Side-chain replacements in a minibinder against steroid delta-isomerase

The target was steroid delta-isomerase from Bacteroidota.

Target sequence: MAQESIETIAEKLAQEQLDAYNNRDADAFILPYAENVKVFNFPDQLLYEGRDEMYGLYGRMFSRTPDLHCKLVNRIVLGNTVIDQEEVTIRKEEPPMRAIAIYKIIDGKIAEVYFIRED

Starting binder sequence: NKPLSKKGQKVKKQAQDLSKEFEKLEKMEPSEEIDKKIRKADKQYKQIMKNFKDPDFYSEVMNNDEGKDAYFDLKKKYSRLIPGR

Here is the predicted structure of the unmutated complex.
């Protein structure tokens, strides 16, 4: 079996967590991430680190946000990096939030995430 | 460290107060009542952040240590409560 490229692996991991997010499934959401994942507001503001912290934050947000849906607008894959342009519906009666998410894959897991949000 | 204008002082205070509210809400169990508070806080966040679309105001705040800290703390607390994908 031919070894998958790092780009194929990176895109698969980004897609797995997108699908889990859209199912509001915290157990599935954390699986693509490294145990010690670091998550930032771009460029360097640390928001949290670790899958345990992620599980709590996303579990609570998923529970209170039944209309949650992330539409993938565009995706760029370059080496170990995936950049997703997205529109996130938080509540149906409000316009979606426009955002960019940047994922860095290290050792077969998402190890770093950087968010840019339209405010 | 340049002093904030009257508007800058007001927006800093608003950001600091809202950051405390986000931090409190993050710790609470989901409920219909908490959802209403989050919706109100989210609206306040968007109102505050509109000020920073003016590049001159943004620059004023970034050149004051307390203003800068209030801005980034608010963004962090919001992002933790409504985490991105």
């Amino acid at each position: 079996m031919a070894q998958e490229s790092i780009e194929t692996i990176a895109e698969k991991l980004a897609q797995e967590q997108l699908d889990a997010y859209n199912n509001r499934d915290a157990d599935a959401f954390i699986l693509p991430y490294a145990e010690n994942v670091k998550v930032f507001n771009f460029p360097d503001q640390l928001l949290y680190e670790g899958r345990d912290e992620m599980y709590g934050l996303y579990g609570r947000m998923f529970s209170r946000t039944p209309d949650l849906h992330c539409k993938l607008v565009n995706r760029i894959v370059l080496g170990n990096t995936v950049i997703d342009q997205e529109e996130v519906t938080i509540r149906k009666e409000e316009p979606p939030m426009r955002a960019i998410a940047i994922y860095k894959i290290i050792d077969g897991k998402i190890a770093e995430v950087y968010f840019i949000r339209e405010d | 460290n340049k002093p904030l204008s009257k508007k800058g002082q007001k927006v800093k205070k608003q950001a600091q107060d809202l950051s405390k509210e986000f931090e409190k809400l993050e710790k609470m169990e989901p409920s219909e009542e908490i959802d209403k508070k989050i919706r109100k806080a989210d609206k306040q966040y968007k109102q505050i952040m509109k000020n920073f679309k003016d590049p001159d105001f943004y620059s004023e705040v970034m050149n004051n240590d307390e203003g800068k800290d209030a801005y980034f703390d608010l963004k962090k607390k919001y992002s933790r409560l409504i985490p991105g994908r």

Every structure and outcome here was computed, and none rests on measured affinity.

The first step was S79T/R80Q, in binder helix 4. S79 had hydrogen-bonded to target N41, and R80 had formed a salt bridge with target E53. Against the starting template, the prediction was worse. Both interactions disappeared, so either loss could have contributed.

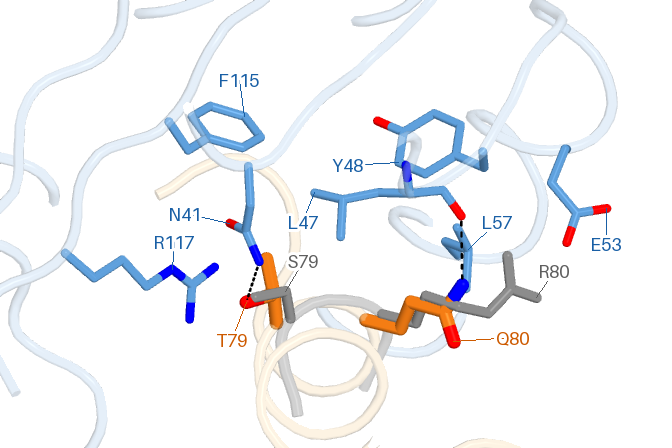
S79T/R80Q near target N41, L47 and E53, with old side chains gray, new ones orange and target residues blue. Throughout, dashed lines are the polar contacts of just the one model drawn; the text follows the consensus of the predictions, so the two can differ.

Next came Y45F/K76S/Y78L. Y45 had hydrogen-bonded to target D119, K76 had engaged target L46 and L47, and Y78 had grazed target R117. Taken together, these appeared to disfavor predicted binding. Phenylalanine lacked the hydroxyl for the D119 bond and serine hardly reached the target strand, but the cause was not isolated.

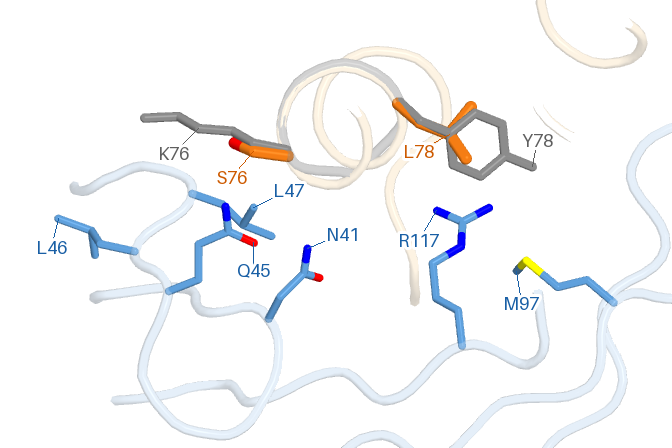
K76S/Y78L near target L46, L47 and R117.

In P30Q/R39K/G84I, P30 had rested against target S63 and R64, R39 had paired with target E93, and the G84 backbone had bonded to target Y58. Carrying these, the binder was predicted to bind worse than the template. I84 touched target L57, Y58 and M61, while binder I82 lost its hold on target I90 and R117. A branched side chain may have displaced the binder's tail.

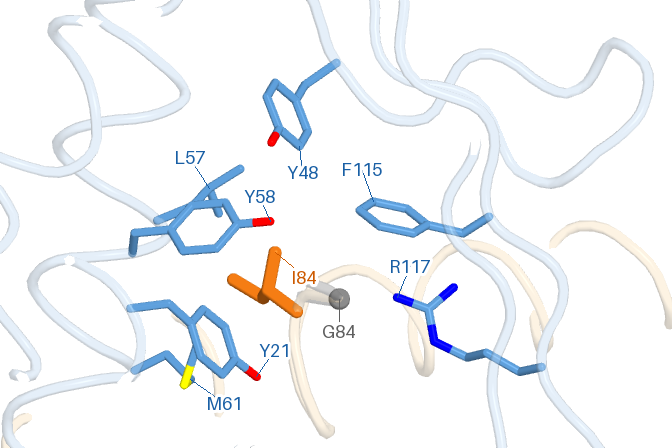
G84I near target Y21, L57, Y58 and M61.

D42I/D73N/R80I/G84Y changed the partners of target R91 (D42), Q45 (D73, marginally), E53 (R80) and Y58 (G84). The step merited a look because it greatly impaired predicted binding. The R91 and E53 salt bridges went, Y84 lay against target V88, M97 and R117, and binder I82 again left target I90. Both replacements of G84 thus hinted that the tail needed glycine's small size or flexibility.

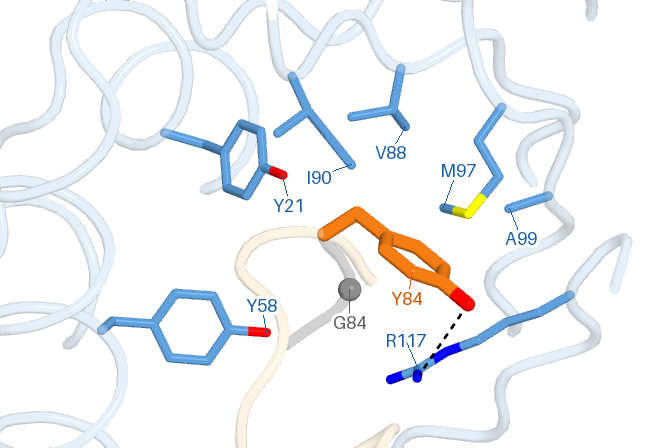
G84Y near target V88, M97 and R117.

K76Q/R80E replaced the lysine bonded to the backbone of target L46 and the arginine paired with target E53. The predicted result was equivalent to the template, which stayed. Q76 bonded to the target L47 backbone, and E80 still touched target L57. The E53 salt bridge was apparently dispensable, though a new one between binder E26 and target R60 may have compensated.

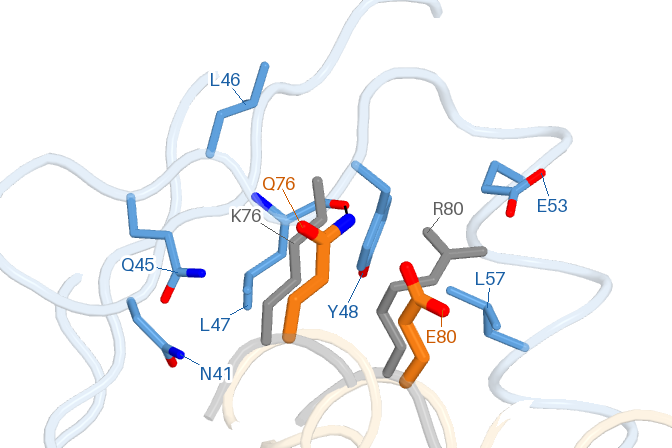
K76Q/R80E near target L46, L47, E53 and L57.

Then came R39H/I82L/R85A. R39 had lain near the like charge of target R91, and I82 against target I90. R85 had reached among target Q17, L18, Y21 and C70, pairing with target D84 and E86 but approaching target R75. The set appeared to favor predicted binding and became the template. H39 bonded to target E94, and L82 kept the I90 contact. A85 touched Y21 and C70, its backbone bonding to target Q17, E86 and Y103. Relieving charge repulsion and the cost of burying arginine plausibly outweighed the lost salt bridges.

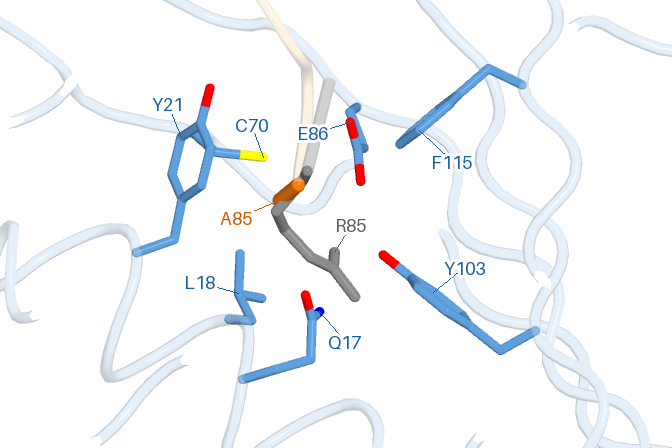
R85A near target Q17, Y21, C70, E86 and Y103.

In E26K/D73A/K76R/S79N, E26 had contacted target L57 and R60, D73 had brushed target Q45, K76 had bonded to target L46, and S79 to target N41 and R117. With these, the binder was expected to bind far worse than the template. R76 kept its strand contacts, but N79 lost N41 and K26 left R60. Lysine probably suited that arginine-rich target helix poorly.

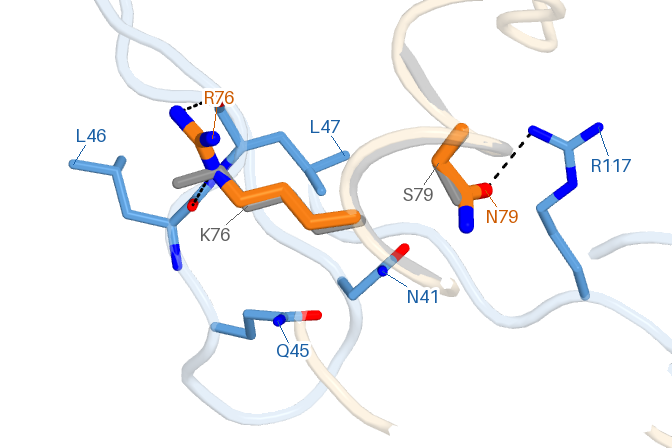
S79N/K76R near target N41, L46, L47 and R117.

D17K/L81A replaced an aspartate with no lasting target contact and a leucine lying against target R64. The pair was of interest because it improved predicted binding, and it was carried forward. K17 stayed off the target, A81 kept only the backbone bond to R64, and binder P30 gained contact with target R60. Less bulk may have let the binder settle closer, although K17 could have acted indirectly.

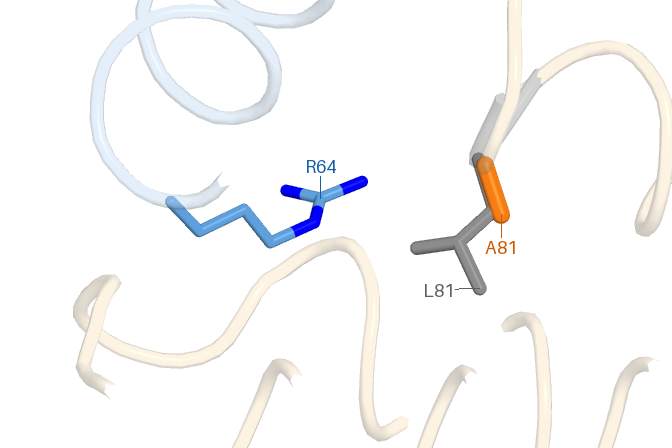
L81A beside target R64.

The next step was E26K/Y45F/K76M/R80Q. In the template, these positions had made polar contacts with target R60, D119, L46 and E53, respectively. The computed comparison came out far worse. The R60 and E53 salt bridges vanished, along with the D119 and L46 hydrogen bonds. Reversing the charge at binder position 26 was again a suspect, among several.

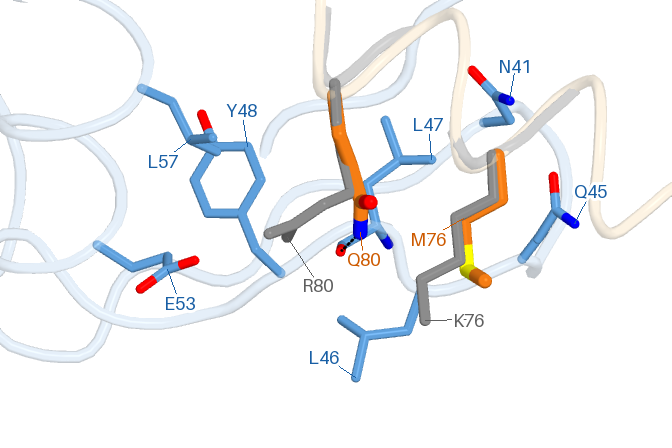
K76M/R80Q near target L46, L47 and E53.

In K36E/F72Q, K36 had made no persistent contact, while F72 had leaned on target Q45. Together they appeared to weaken predicted binding. E36 gained a salt bridge with target R91, but Q72 kept only a backbone bond to Q45, and binder E26 lost its bridge to target R60. Losing the aromatic contact may have outweighed the new charge pair.

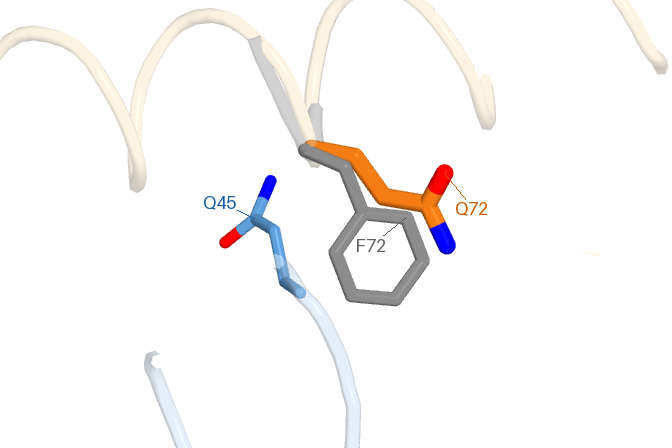
F72Q beside target Q45.

D35E/D73E lengthened two acids: D35 had touched target R64 and paired with target R91, and D73 had skimmed target Q45. So changed, the binder was predicted to bind like the template, which was retained. E35 bridged both arginines, and E73 remained peripheral. The gain was perhaps offset by loss of the bridge from binder E26 to target R60.

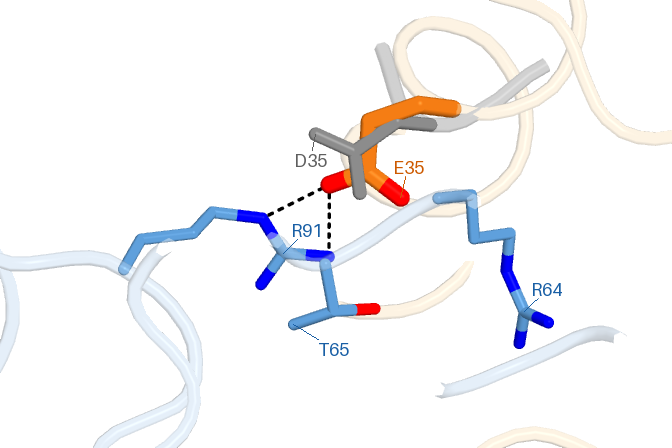
D35E near target R64 and R91.

D73S/K75R/S79F/A81S altered the residues facing target Q45, D119, N41 and R64, respectively. It deserved attention because it impaired predicted binding. R75 and S81 preserved their predecessors' bonds, whereas F79 lay against target L47 and R117 without bonding to N41. Binder E26 also lost its hold on target L57 and R60, suggesting that the added bulk shifted the binder.

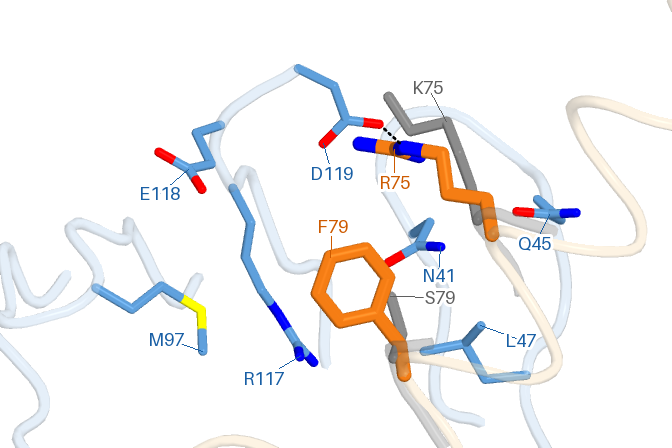
S79F/K75R near target N41, L47, R117 and D119.

In K27E/F72R/K76A, K27 had just reached target R60, F72 had rested on target Q45, and K76 had held target L46 and L47. Relative to the template, the prediction was worse. E27 made no lasting contact, and A76 scarcely met the strand. Like glutamine earlier, R72 kept only the backbone bond to Q45, again suggesting a role for the ring.

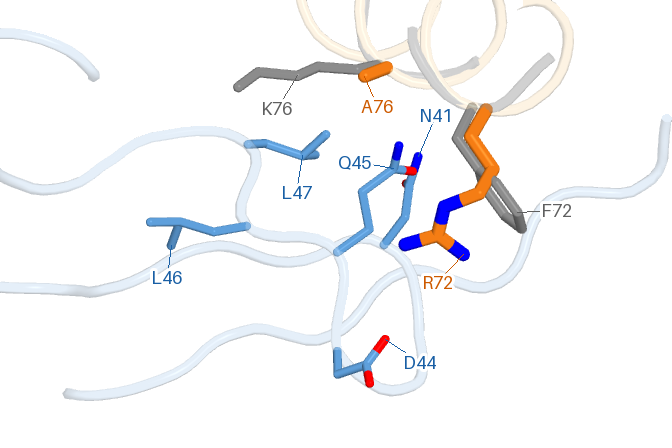
K76A/F72R near target Q45, L46 and L47.

Next was D35E/K36E/Y78I/R80I. D35 had paired with target R91, K36 had been free, Y78 had lain against target R117, and R80 had engaged target L47, L57 and E53. As a group, these appeared to favor predicted binding and became the template. E35 and E36 both paired with R91, I78 added a backbone bond to R117, and I80 kept a nonpolar contact with L47. Better charge matching around R91 probably helped, but D35E, K36E and R80I had each appeared in steps that brought no gain, so no single replacement earned the credit.

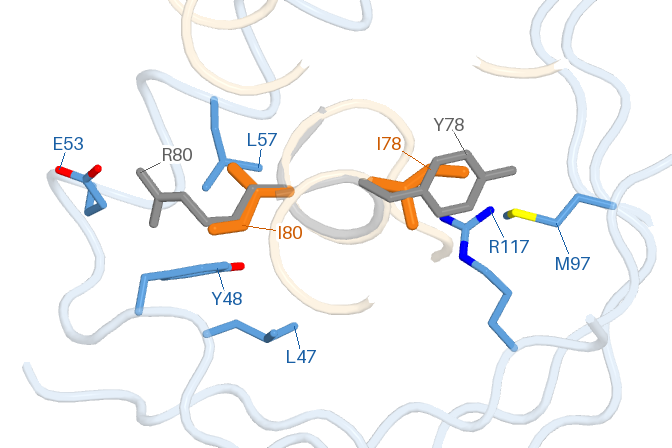
R80I/Y78I near target L47 and R117.

In D73L/S79A/A81P/L82F, D73 had grazed target Q45, S79 had bonded to target N41, A81 to target R64, and L82 had touched target I90 and R117. Carrying these, the binder was expected to bind worse than the template. P81 and F82 kept the old contacts, but A79 could not bond to N41. Every replacement of S79 had lost that bond and accompanied a decline, suggesting that its small hydroxyl side chain mattered.

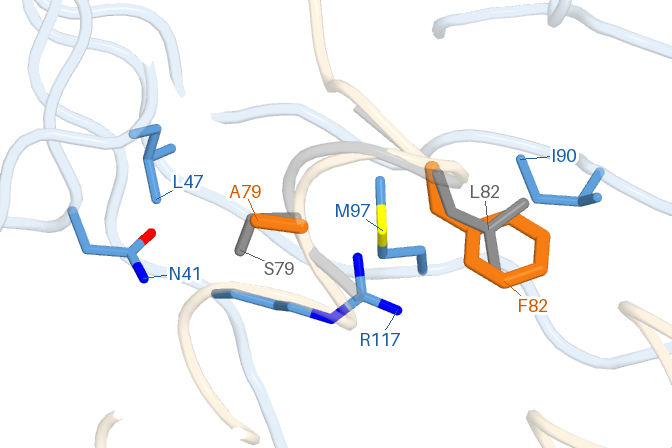
L82F/S79A near target N41, L47, I90 and R117.

I38V/H39W/A85T changed the residues against target R64 (I38), R91 and E94 (H39), and Y21 and C70 (A85). The step was instructive because it sharply impaired predicted binding. V38 hardly reached R64, W39 bonded to E94, and binder E35 lost its bridge to R91. T85 added contacts with target L18 and E86. Crowding by W39 or T85 was possible, but the contacts did not explain so large a drop.

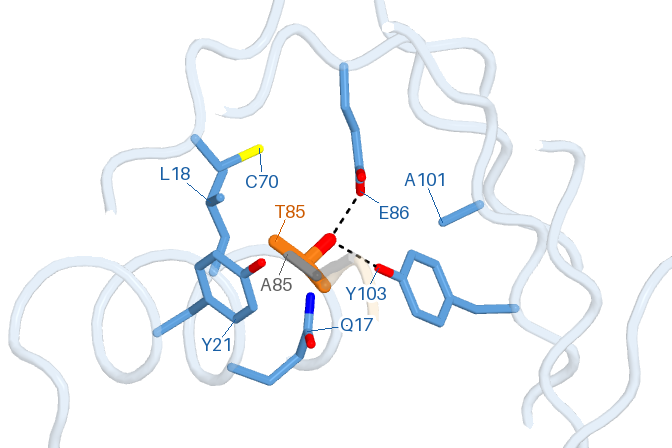
A85T near target L18, Y21, C70 and E86.

Y45H/K76S replaced the residues hydrogen-bonded to target D119 and L46. The computed outcome was equivalent, and the template stayed. H45 made no stable contact and S76 only brushed the strand. Neither bond therefore seemed essential here, which cautioned against blaming earlier declines on those losses alone.

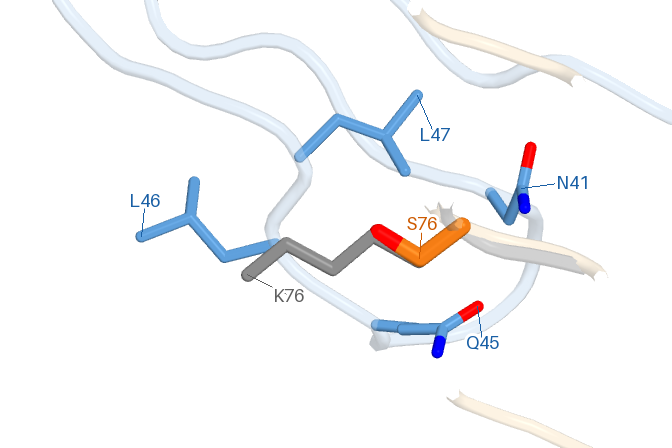
K76S near target N41, Q45, L46 and L47.

The best design overall carried D17K/D35E/K36E/R39H/Y78I/R80I/L81A/I82L/R85A. It was predicted to bind far better than the start, with a confidently modelled interface.

Final binder sequence: NKPLSKKGQKVKKQAQKLSKEFEKLEKMEPSEEIEEKIHKADKQYKQIMKNFKDPDFYSEVMNNDEGKDAYFDLKKKISIALPGA

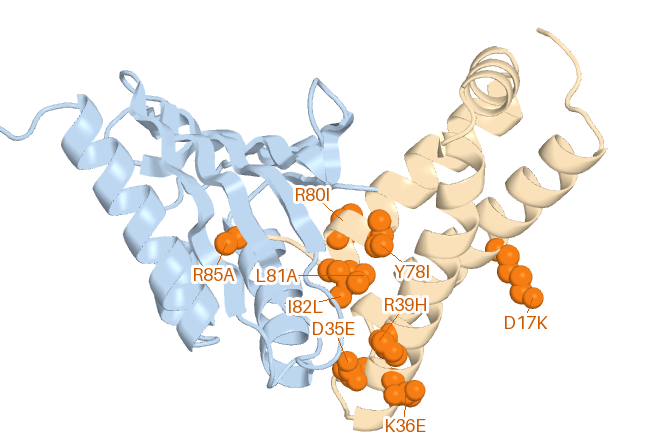
The final complex, with the target pale blue, the binder pale orange and side chains that differ from the start as orange spheres.

The predictions favored a compact binder tail: L82 against target I90, P83 against target L57, Y58 and M61, glycine at 84, and alanine at 85 with its backbone bonded to target Q17, E86 and Y103. In binder helix 4, they favored aromatic F72 against target Q45, the S79 hydroxyl toward target N41, and a small A81 beside target R64, with isoleucines at 78 and 80 fitting against target R117 and L47. Target R60 and R91 were best met by acids at binder positions 26, 35 and 36, with histidine at 39. The hydrogen bonds from binder Y45 and K76 appeared more dispensable.

The predictions argued against lysine at binder position 26, larger side chains at 84 and 85, and replacing F72 or S79. Because replacements always came in groups, these preferences remained inferences.